# Nanobody mutations at a helix and loop site on a ferredoxin

An exposed phenylalanine on a helix near the N-terminus marked the binding site on the target, a ferredoxin (or one domain of it) from a Calditrichota bacterium. Other hydrophobic side chains surrounded it, and acidic loops lay alongside.

Target sequence: MDPASFYYYFKIVMKKFNVTLILPDEKQYTLQVPEDQHILDIALKAGIDLPYSCLQGWCLSCAAKIIRGTINQEDSLRYFEEDRKEGFALLCTGKPESDLVLRTHANEEMRNSRQKLKLPHPKGKWGH

Starting nanobody sequence: QVQLQESGGGLVQAGGSLRLSCAASGYTVSNLYMGWYRQAPGKEREFVAAISFSGNTIYADSVKGRFTISRDNAKNTVYLQMNSLKPEDTAVYYCAALKDSRTDKLYWGQGTQVTVSS

Here is the predicted structure of the unmutated complex.
Amino acid sequence: MDPASFYYYFKIVMKKFNVTLILPDEKQYTLQVPEDQHILDIALKAGIDLPYSCLQGWCLSCAAKIIRGTINQEDSLRYFEEDRKEGFALLCTGKPESDLVLRTHANEEMRNSRQKLKLPHPKGKWGH
Amino acid sequence: QVQLQESGGGLVQAGGSLRLSCAASGYTVSNLYMGWYRQAPGKEREFVAAISFSGNTIYADSVKGRFTISRDNAKNTVYLQMNSLKPEDTAVYYCAALKDSRTDKLYWGQGTQVTVSS
């Protein structure tokens, strides 16, 4: 990186977080995810097979359960505070605010939570 | 589009203080890298301070301990508190933002003049 560039200091102040993904087959992956990047993007580039569809934070295909940590969901089209209180994240639009431990493939669990709370609970053909 | 508007510049005696404000629109400041740069006449624009999404900060050595960058998410505004000002701090101060560290797209304000007299 060119120290004379105006971007240099922004990039060195950037923080990366350890994001641990626990998949249904008990495989576990830990990724370094920059605070300004979507977790799904980094995971897919690392070759981790995760479900997704809309990539806009509404269809629930990329849903995960938060085990530990906090997540930025400001890029999501349809993420409610109730989802956060119930411990769900959408990986396609989620950015880490801390080190994270996430259980992936939580689309049905999140959909059921939304249904119980009388929130929109789309059931798409894109889920796993 | 991110739009940035600086304010709070002015004339101040050496040893004095000023607080600069940078109001952002079109995007939330908690979802931006925000920073301050300055340019004195006849010199290149130089880094002053930056704050990340998580609130991590970095300062130029020349201002460390005297200047503080901070963020008020409710007002969508970033501040530069400048204490113990020196004549060499005289410059136009620019607010800058970076939305995505993978790109070279910086957003700049129009600048605000700070003049420190002896």
């Amino acid at each position: 990186m060119d120290p004379a560039s105006f971007y240099y200091y922004f990039k060195i102040v950037m923080k990366k977080f350890n994001v641990t993904l626990i998949l249904p087959d008990e495989k576990q992956y830990t990724l370094q995810v920059p605070e300004d990047q979507h977790i799904l993007d980094i995971a897919l580039k690392a070759g981790i097979d995760l479900p997704y569809s809309c990539l806009q934070g509404w269809c629930l295909s990329c849903a995960a359960k938060i085990i530990r940590g906090t997540i930025n969901q400001e890029d999501s089209l349809r993420y409610f505070e109730e989802d956060r209180k119930e411990g769900f994240a959408l990986l396609c639009t989620g950015k880490p605010e801390s080190d994270l431990v996430l259980r992936t493939h939580a689309n049905e669990e999140m959909r059921n939570s939304r249904q119980k709370l009388k929130l929109p609970h789309p059931k798409g053909k894109w889920g796993h | 589009q991110v739009q940035l508007q600086e304010s709070g510049g002015g004339l101040v005696q050496a040893g004095g203080s000023l607080r600069l404000s940078c109001a952002a629109s079109g995007y939330t400041v908690s979802n931006l890298y925000m920073g301050w740069y300055r340019q004195a006449p006849g010199k290149e624009r130089e880094f002053v301070a930056a704050i990340s999404f998580s609130g991590n900060t970095i300062y130029a050595d020349s201002v460390k301990g005297r200047f503080t960058i901070s963020r008020d998410n409710a007002k969508n505004t970033v501040y530069l508190q400048m204490n113990s000002l020196k004549p060499e701090d005289t410059a136009v101060y620019y607010c800058a933002a970076l939305k995505d560290s993978r790109t070279d797209k910086l957003y700049w304000g129009q600048g605000t003049q700070v003049t420190v007299s002896s």

All structures and outcomes came from structure prediction rather than measurement, so real binding may differ. Residues were numbered sequentially along each chain, not by an antibody scheme. Each design was made from, and compared with, the best one so far, called the baseline. All mutations were in the binder.

## Design 1: F53P and S54I

In CDR2, F53 packed against target E35 and D36, and S54 hydrogen-bonded to E35 through both backbone and side chain. With F53P and S54I, the predicted interface was far worse than the baseline's. No reliable pose emerged. Isoleucine lacks serine's hydroxyl and proline restricts the backbone, so either could have disturbed the hold on E35.

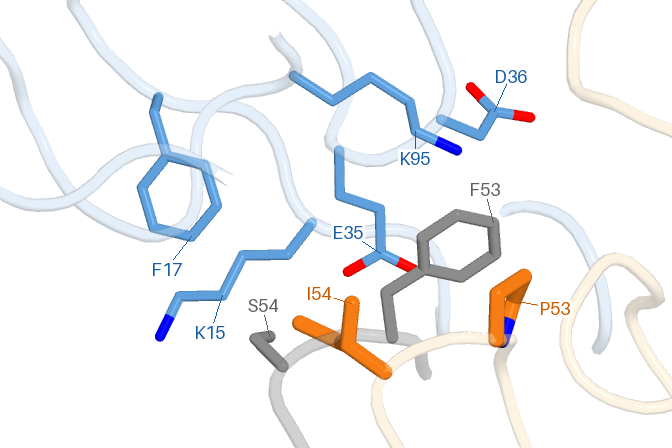
F53P and S54I near target K15, E35 and D36, with old side chains in gray, new ones in orange and target residues in blue. In every panel, a dashed line is a polar contact in that particular model; only those that persist from model to model count as bonds in the text.

## Design 2: D104N

D104 in CDR3 rested on target Y7 and formed a backbone hydrogen bond to it. D104N had essentially no effect on predicted binding and was not kept. The asparagine still packed on Y7 and hydrogen-bonded to target Y7 and K11, while binder N56 lost its packing on target V13. These changes may have offset each other.

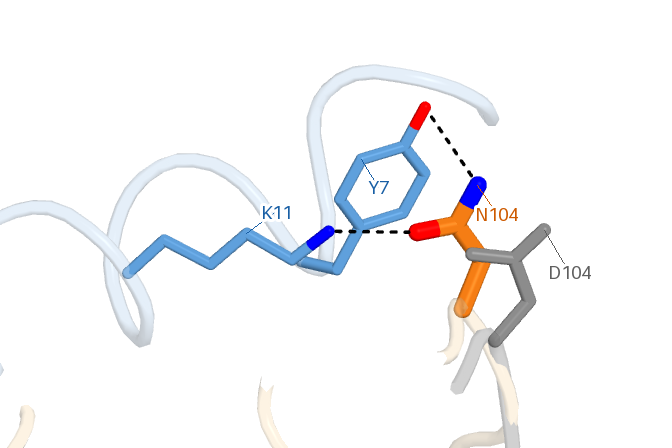
D104N beside target Y7 and K11.

## Design 3: N31K, Y33K and F53Y

In CDR1, N31 hydrogen-bonded to target N72, D75 and K95, while Y33 packed on F10, M14, E35 and D36 and hydrogen-bonded to D36. F53 lay against E35 and D36. Together, N31K, Y33K and F53Y reduced predicted affinity.

K31 and K33 formed salt bridges with target E74 and D36, respectively, and Y53 added contact with M14. However, the hydrogen bonds from position 31 disappeared, as did two from CDR3. The new charge pairs apparently did not repay these losses.

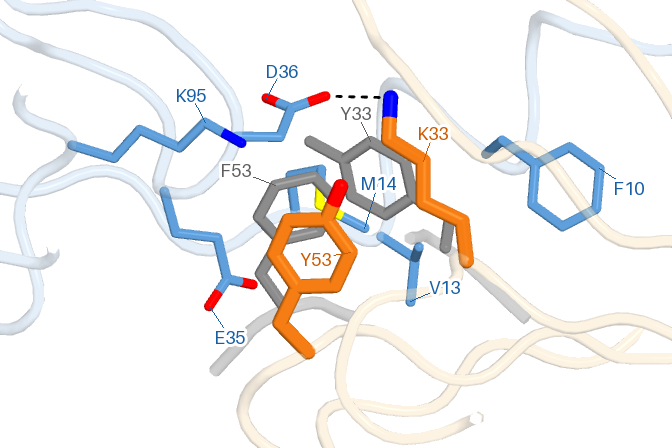
Y33K and F53Y near target F10, M14, E35 and D36.

## Design 4: N31D and S52D

N31 bonded to target N72, D75 and K95, and S52 in CDR2 packed on V13 and hydrogen-bonded to E35. Modelled affinity with N31D and S52D was far lower, and the binder could not be placed with confidence. Both mutations put negative charge beside target carboxylates, making repulsion a plausible cause.

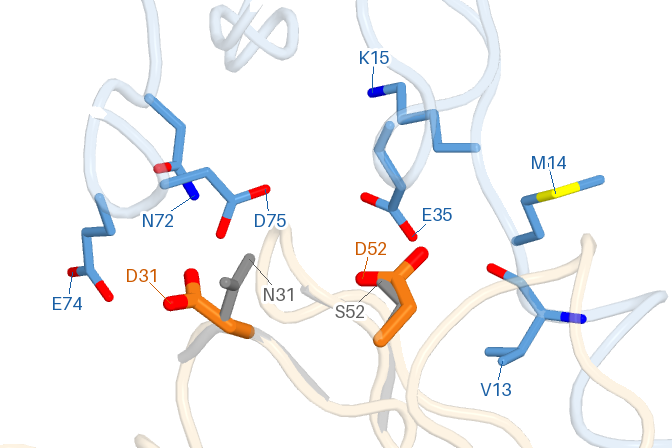
N31D and S52D laid onto the earlier pose, near target E35, E74 and D75.

## Design 5: S30I, F53Q and L98Y

S30 hydrogen-bonded to target E74, F53 packed on E35 and D36, and L98 in CDR3 packed on F10. The combination of S30I, F53Q and L98Y greatly worsened predicted binding.

I30 made no stable contact, and Q53 only grazed target D36 and K95. Y98 spread across Y7, F10 and M14, but binder N31 lost its bonds to D75 and K95, and binder Y33 traded its bond to D36 for one to E35. The weakened polar network probably outweighed the added packing.

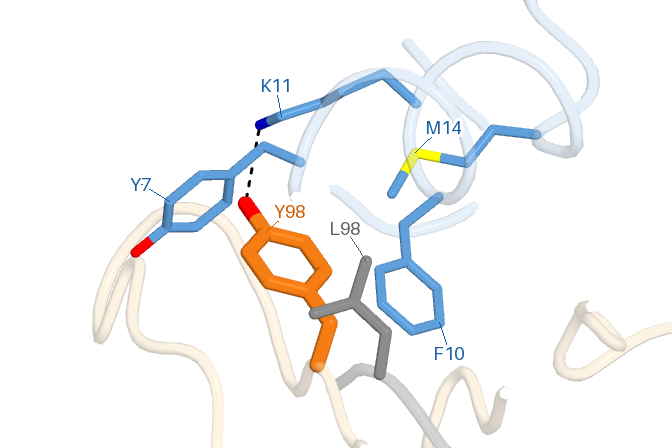
L98Y among target Y7, F10, K11 and M14.

## Design 6: G35S, S54D and D100G

Binder G35 lightly touched target F10, and S54 bonded to E35. D100 in CDR3 hydrogen-bonded to Q37 but lay near the like-charged D36. With G35S, S54D and D100G, modelled binding dropped sharply, leaving no dependable pose. An aspartate facing target E35 may have been repelled, although the other two mutations could also have contributed.

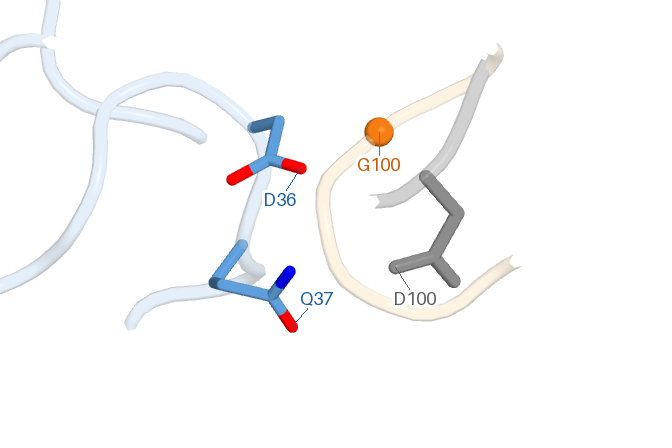
D100G laid onto the earlier pose, beside target D36 and Q37.

## Design 7: N31H and K105R

N31 bonded to target N72, D75 and K95, whereas K105 in CDR3 had only marginal contact with Y7. With N31H and K105R, the predicted interface was better, and this design became the baseline.

H31 packed on target N72 and hydrogen-bonded to N72, E74 and E97. Binder Y27 gained packing on E74 and T28 a backbone bond to it, although S52 lost its bond to E35. Histidine can bond to carboxylates through a compact ring, which may have suited this acidic patch. R105 remained peripheral, but the two mutations were not tested separately.

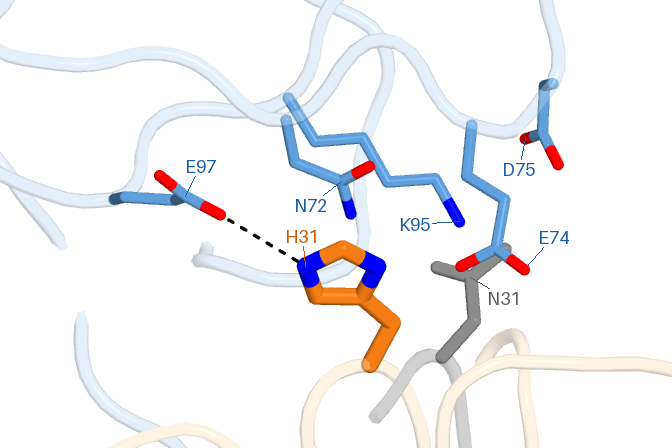
N31H among target N72, E74, D75, K95 and E97.

## Design 8: Y33F, F53Q and D100S

Y33 packed on target F10, M14, E35 and D36, and F53 on E35 and D36. D100 bonded to Q37 while sitting close to the negative charge of D36. Y33F, F53Q and D100S together improved predicted binding and were carried forward.

F33 now packed on target F6, Y9, F10 and V13, a hydrophobic surface suited to a ring without a hydroxyl. Binder F47, A50 and L98 also gained contact with F6, suggesting a shift along the helix. Q53 packed on F10 and E35, and S100 hydrogen-bonded to D36 and Q37, replacing a likely repulsion. No single mutation could be credited, and F53Q had also been part of the much poorer design 5.

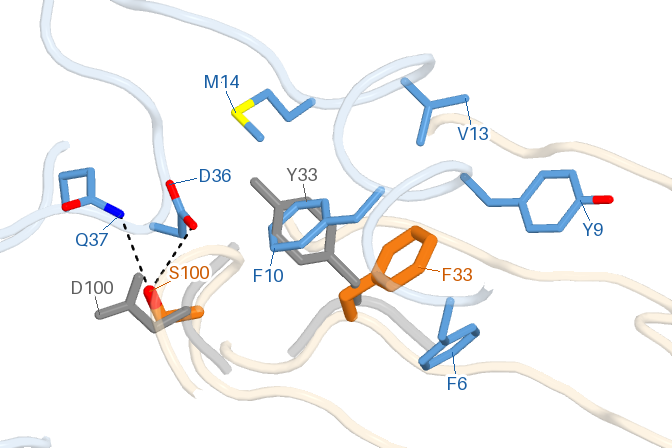
Y33F and D100S with target F6, Y9, F10, V13, D36 and Q37.

## Design 9: N56Y

N56 in CDR2 hydrogen-bonded to the backbone of target V13. The N56Y substitution greatly reduced predicted affinity. The tyrosine packed on V13 and K15 without making that bond, and binder F33 moved off target F6 and Y9 toward M14. The small amide had probably helped hold the binder in register on the helix.

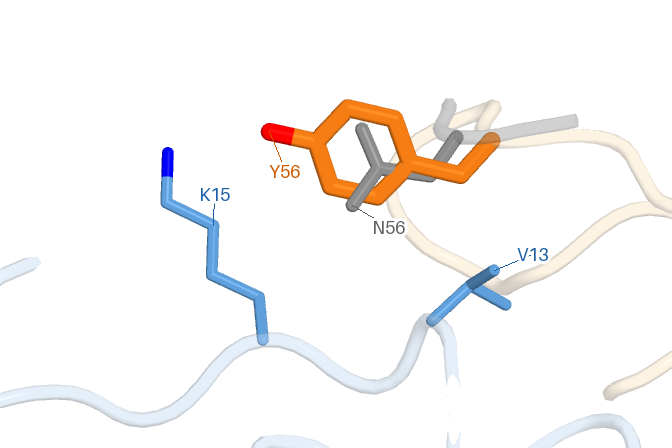
N56Y beside target V13 and K15.

## Design 10: D104N

In the current baseline, D104 had no persistent target contact. Modelled affinity with D104N was higher, and the mutation was retained.

N104 only brushed target Y7. Elsewhere, binder Y37, N56 and S100 gained contacts with target M1, V13 and K95, respectively, while Y37 and S101 lost others. Removing a negative charge near an acidic site may have helped, but the contacts gave no clear explanation. Because the same mutation had been neutral in design 2, its effect evidently depended on the surrounding sequence.

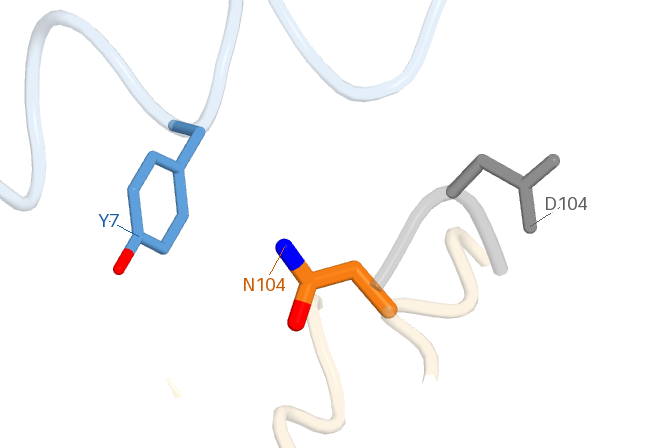
D104N near target Y7.

## Design 11: Y27K

Y27 in CDR1 packed on target E74 and hydrogen-bonded to D75. Y27K severely worsened predicted binding, and no credible pose remained. Although lysine complements both acidic residues in charge, it apparently could not replace the tyrosine's rigid ring and hydroxyl.

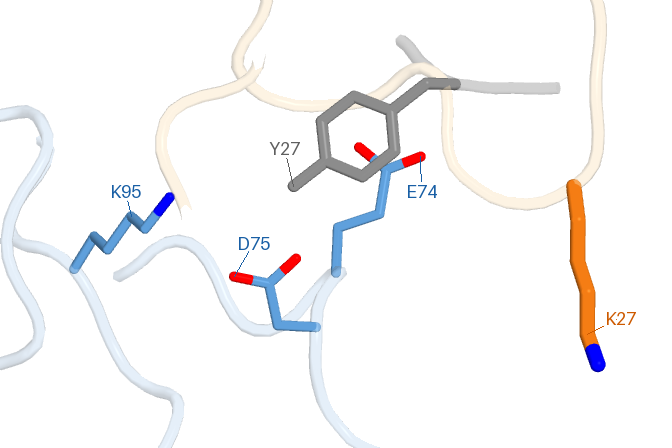
Y27K laid onto the earlier pose, near target E74, D75 and K95.

## Design 12: T28K, I58V and S101Y

T28 bonded to target E74 through backbone and side chain, I58 in CDR2 packed on Y9, I12 and V13, and S101 grazed H38 and K95. With T28K, I58V and S101Y, modelled binding fell steeply and the pose became uncertain. A lost hydroxyl at 28, reduced packing at 58 or added bulk at 101 could each have been responsible.

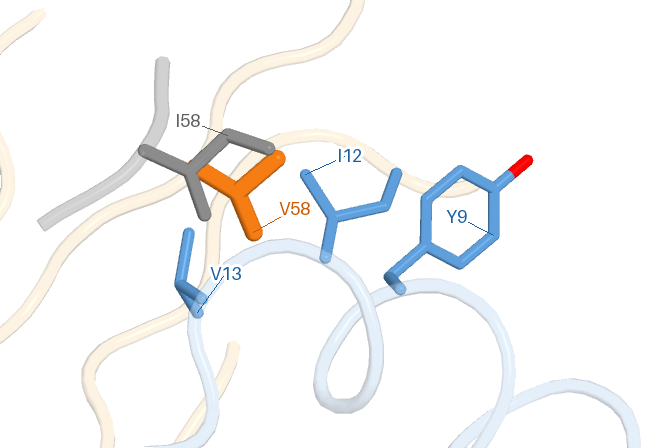
I58V beside target Y9, I12 and V13.

## Design 13: L98I and N104D

L98 packed on target F6 and Y7, and N104 lightly touched Y7. With L98I and N104D, the predicted interface was worse. Both new residues kept the same partners, but binder A50 lost contact with target F6, S100 with K95 and R102 with H38, while K99 and S101 gained contacts. The decline was consistent with undoing design 10, although isoleucine's branching may also have mattered.

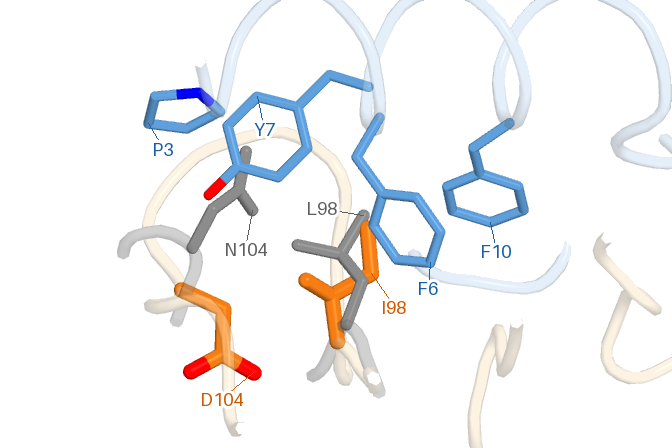
L98I and N104D near target P3, F6, Y7 and F10.

## Design 14: S52K and L106N

S52 sat at the margins of target F10, V13 and E35, and L106 in CDR3 packed on P3 and F6. S52K and L106N greatly weakened predicted binding and yielded no reliable pose. Asparagine was probably a poor partner for the nonpolar P3 and F6, and lysine may have been too long for position 52.

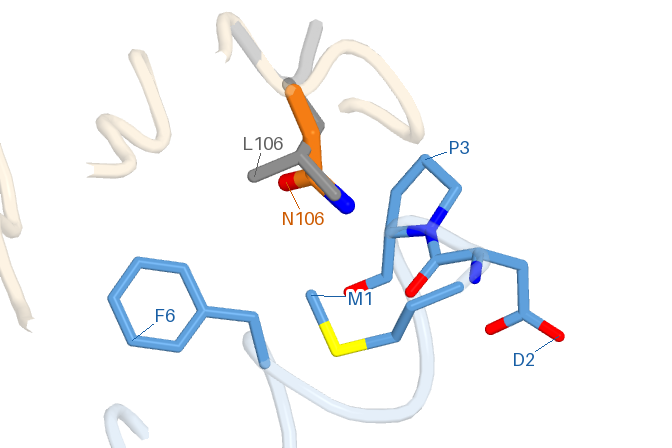
L106N laid onto the earlier pose, near target M1, D2, P3 and F6.

## Design 15: H31S, F33M and S54K

H31 bonded to target N72, E74 and E97, F33 packed on F6, Y9, F10 and V13, and S54 bonded to E35 and touched K15. H31S, F33M and S54K greatly reduced predicted affinity, with no confident placement of the binder. Three well-connected residues changed at once, so the cause could not be isolated. Serine has less reach than histidine, and methionine lacks a flat aromatic face.

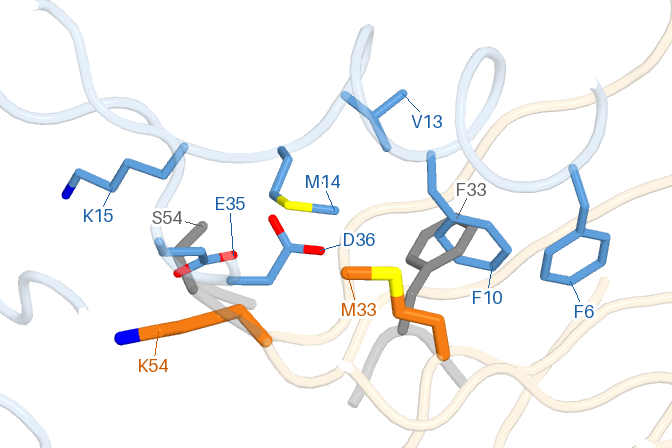
F33M and S54K near target F6, F10, V13, K15 and E35.

## Design 16: F33I and Q53K

F33 lay against target F6, Y9, F10 and V13, and Q53 against F10 and E35. Modelled affinity with F33I and Q53K was far lower, and the pose was unresolved. Together with design 15, this suggested that hydrophobicity alone was insufficient at position 33, although the added charge at 53 was another possible cause.

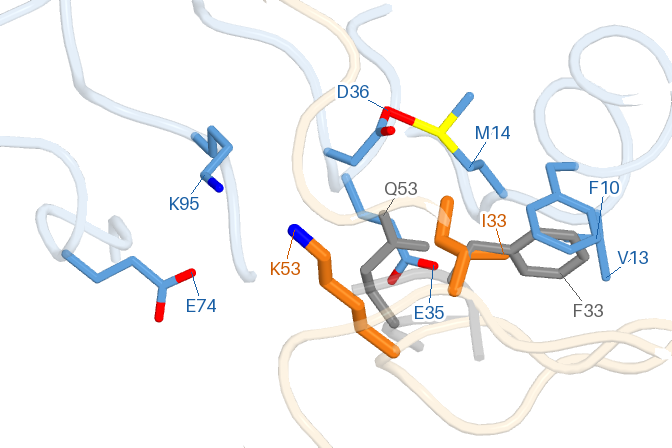
F33I and Q53K near target F10, V13, E35 and D36.

## Design 17: H31Y, G35Y and S52F

H31 bonded to target N72, E74 and E97. Binder G35 just reached target F6, and S52 skirted F10, V13 and E35. H31Y, G35Y and S52F greatly worsened predicted binding, leaving no trustworthy pose. Large rings in place of glycine and serine probably crowded the interface, so the light contacts at those positions need not have meant spare room.

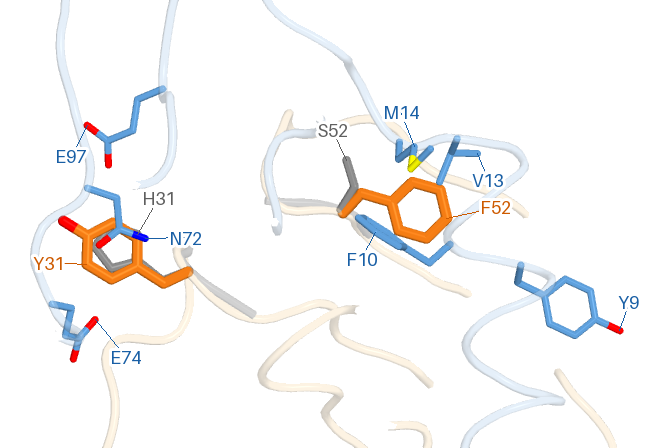
S52F and H31Y laid onto the earlier pose, near target F10, V13, N72, E74 and E97.

## Design 18: Y27F, L98F and S100N

Y27 packed on target E74 and bonded to D75, L98 packed on F6 and Y7, and S100 bonded to D36 and K95. With Y27F, L98F and S100N, modelled binding dropped substantially.

F27 lost the D75 bond and barely reached E74, and binder H31 lost its bond to N72. F98 added packing on P3, while N100 kept the D36 bond and touched Y7 but lost K95. As in design 5, extra packing by a ring at 98 apparently did not compensate for lost hydrogen bonds.

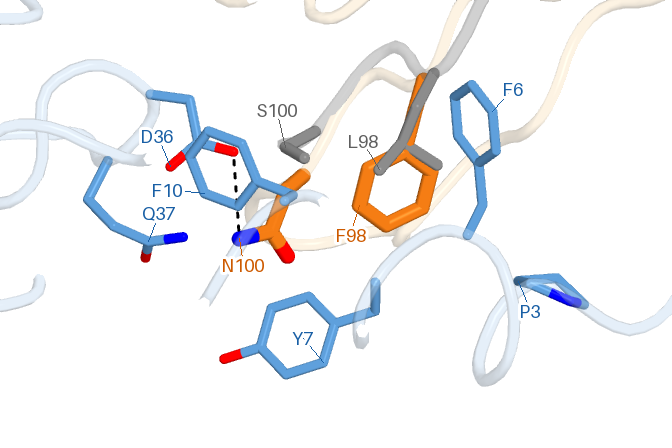
S100N and L98F near target P3, F6, Y7 and D36.

## The best design and what the target favored

Design 10 was the best overall, carrying N31H, Y33F, F53Q, D100S, D104N and K105R. Its interface was confidently modelled, and its predicted binding was far better than that of the starting nanobody.

Final sequence: QVQLQESGGGLVQAGGSLRLSCAASGYTVSHLFMGWYRQAPGKEREFVAAISQSGNTIYADSVKGRFTISRDNAKNTVYLQMNSLKPEDTAVYYCAALKSSRTNRLYWGQGTQVTVSS

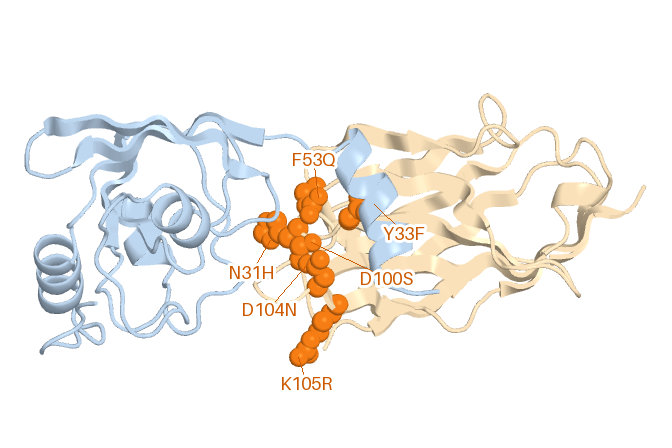
The final complex, with the target in pale blue, the binder in pale orange and side chains that differ from the start as orange spheres.

The predictions favored hydrophobic coverage of the target helix, centred on F6 and extending to Y7, Y9, F10 and V13. The binder supplied this with phenylalanine at 33, leucines at 98 and 106, isoleucine at 58 and framework aromatics at 37 and 47. An asparagine at 56 bonded to the backbone of target V13.

On the acidic loops, the predictions mostly favored uncharged hydrogen-bond donors. Binder Y27, T28 and H31 engaged the patch formed by target N72, E74, D75 and E97, while serines at 54 and 100 bonded to target E35 and D36. Binder R102 provided a salt bridge to target D41, and neutral asparagine was preferred at 104 in the later background.

The predictions disfavored new acidic residues facing target carboxylates, larger side chains at binder positions 35, 52, 54 and 56, and rings at 98. Every design that introduced a lysine also fared worse, despite the site's negative charge. The single mutations at 27, 56 and 104 gave the most direct evidence, and the other preferences were inferred from combined mutations or modelled contacts.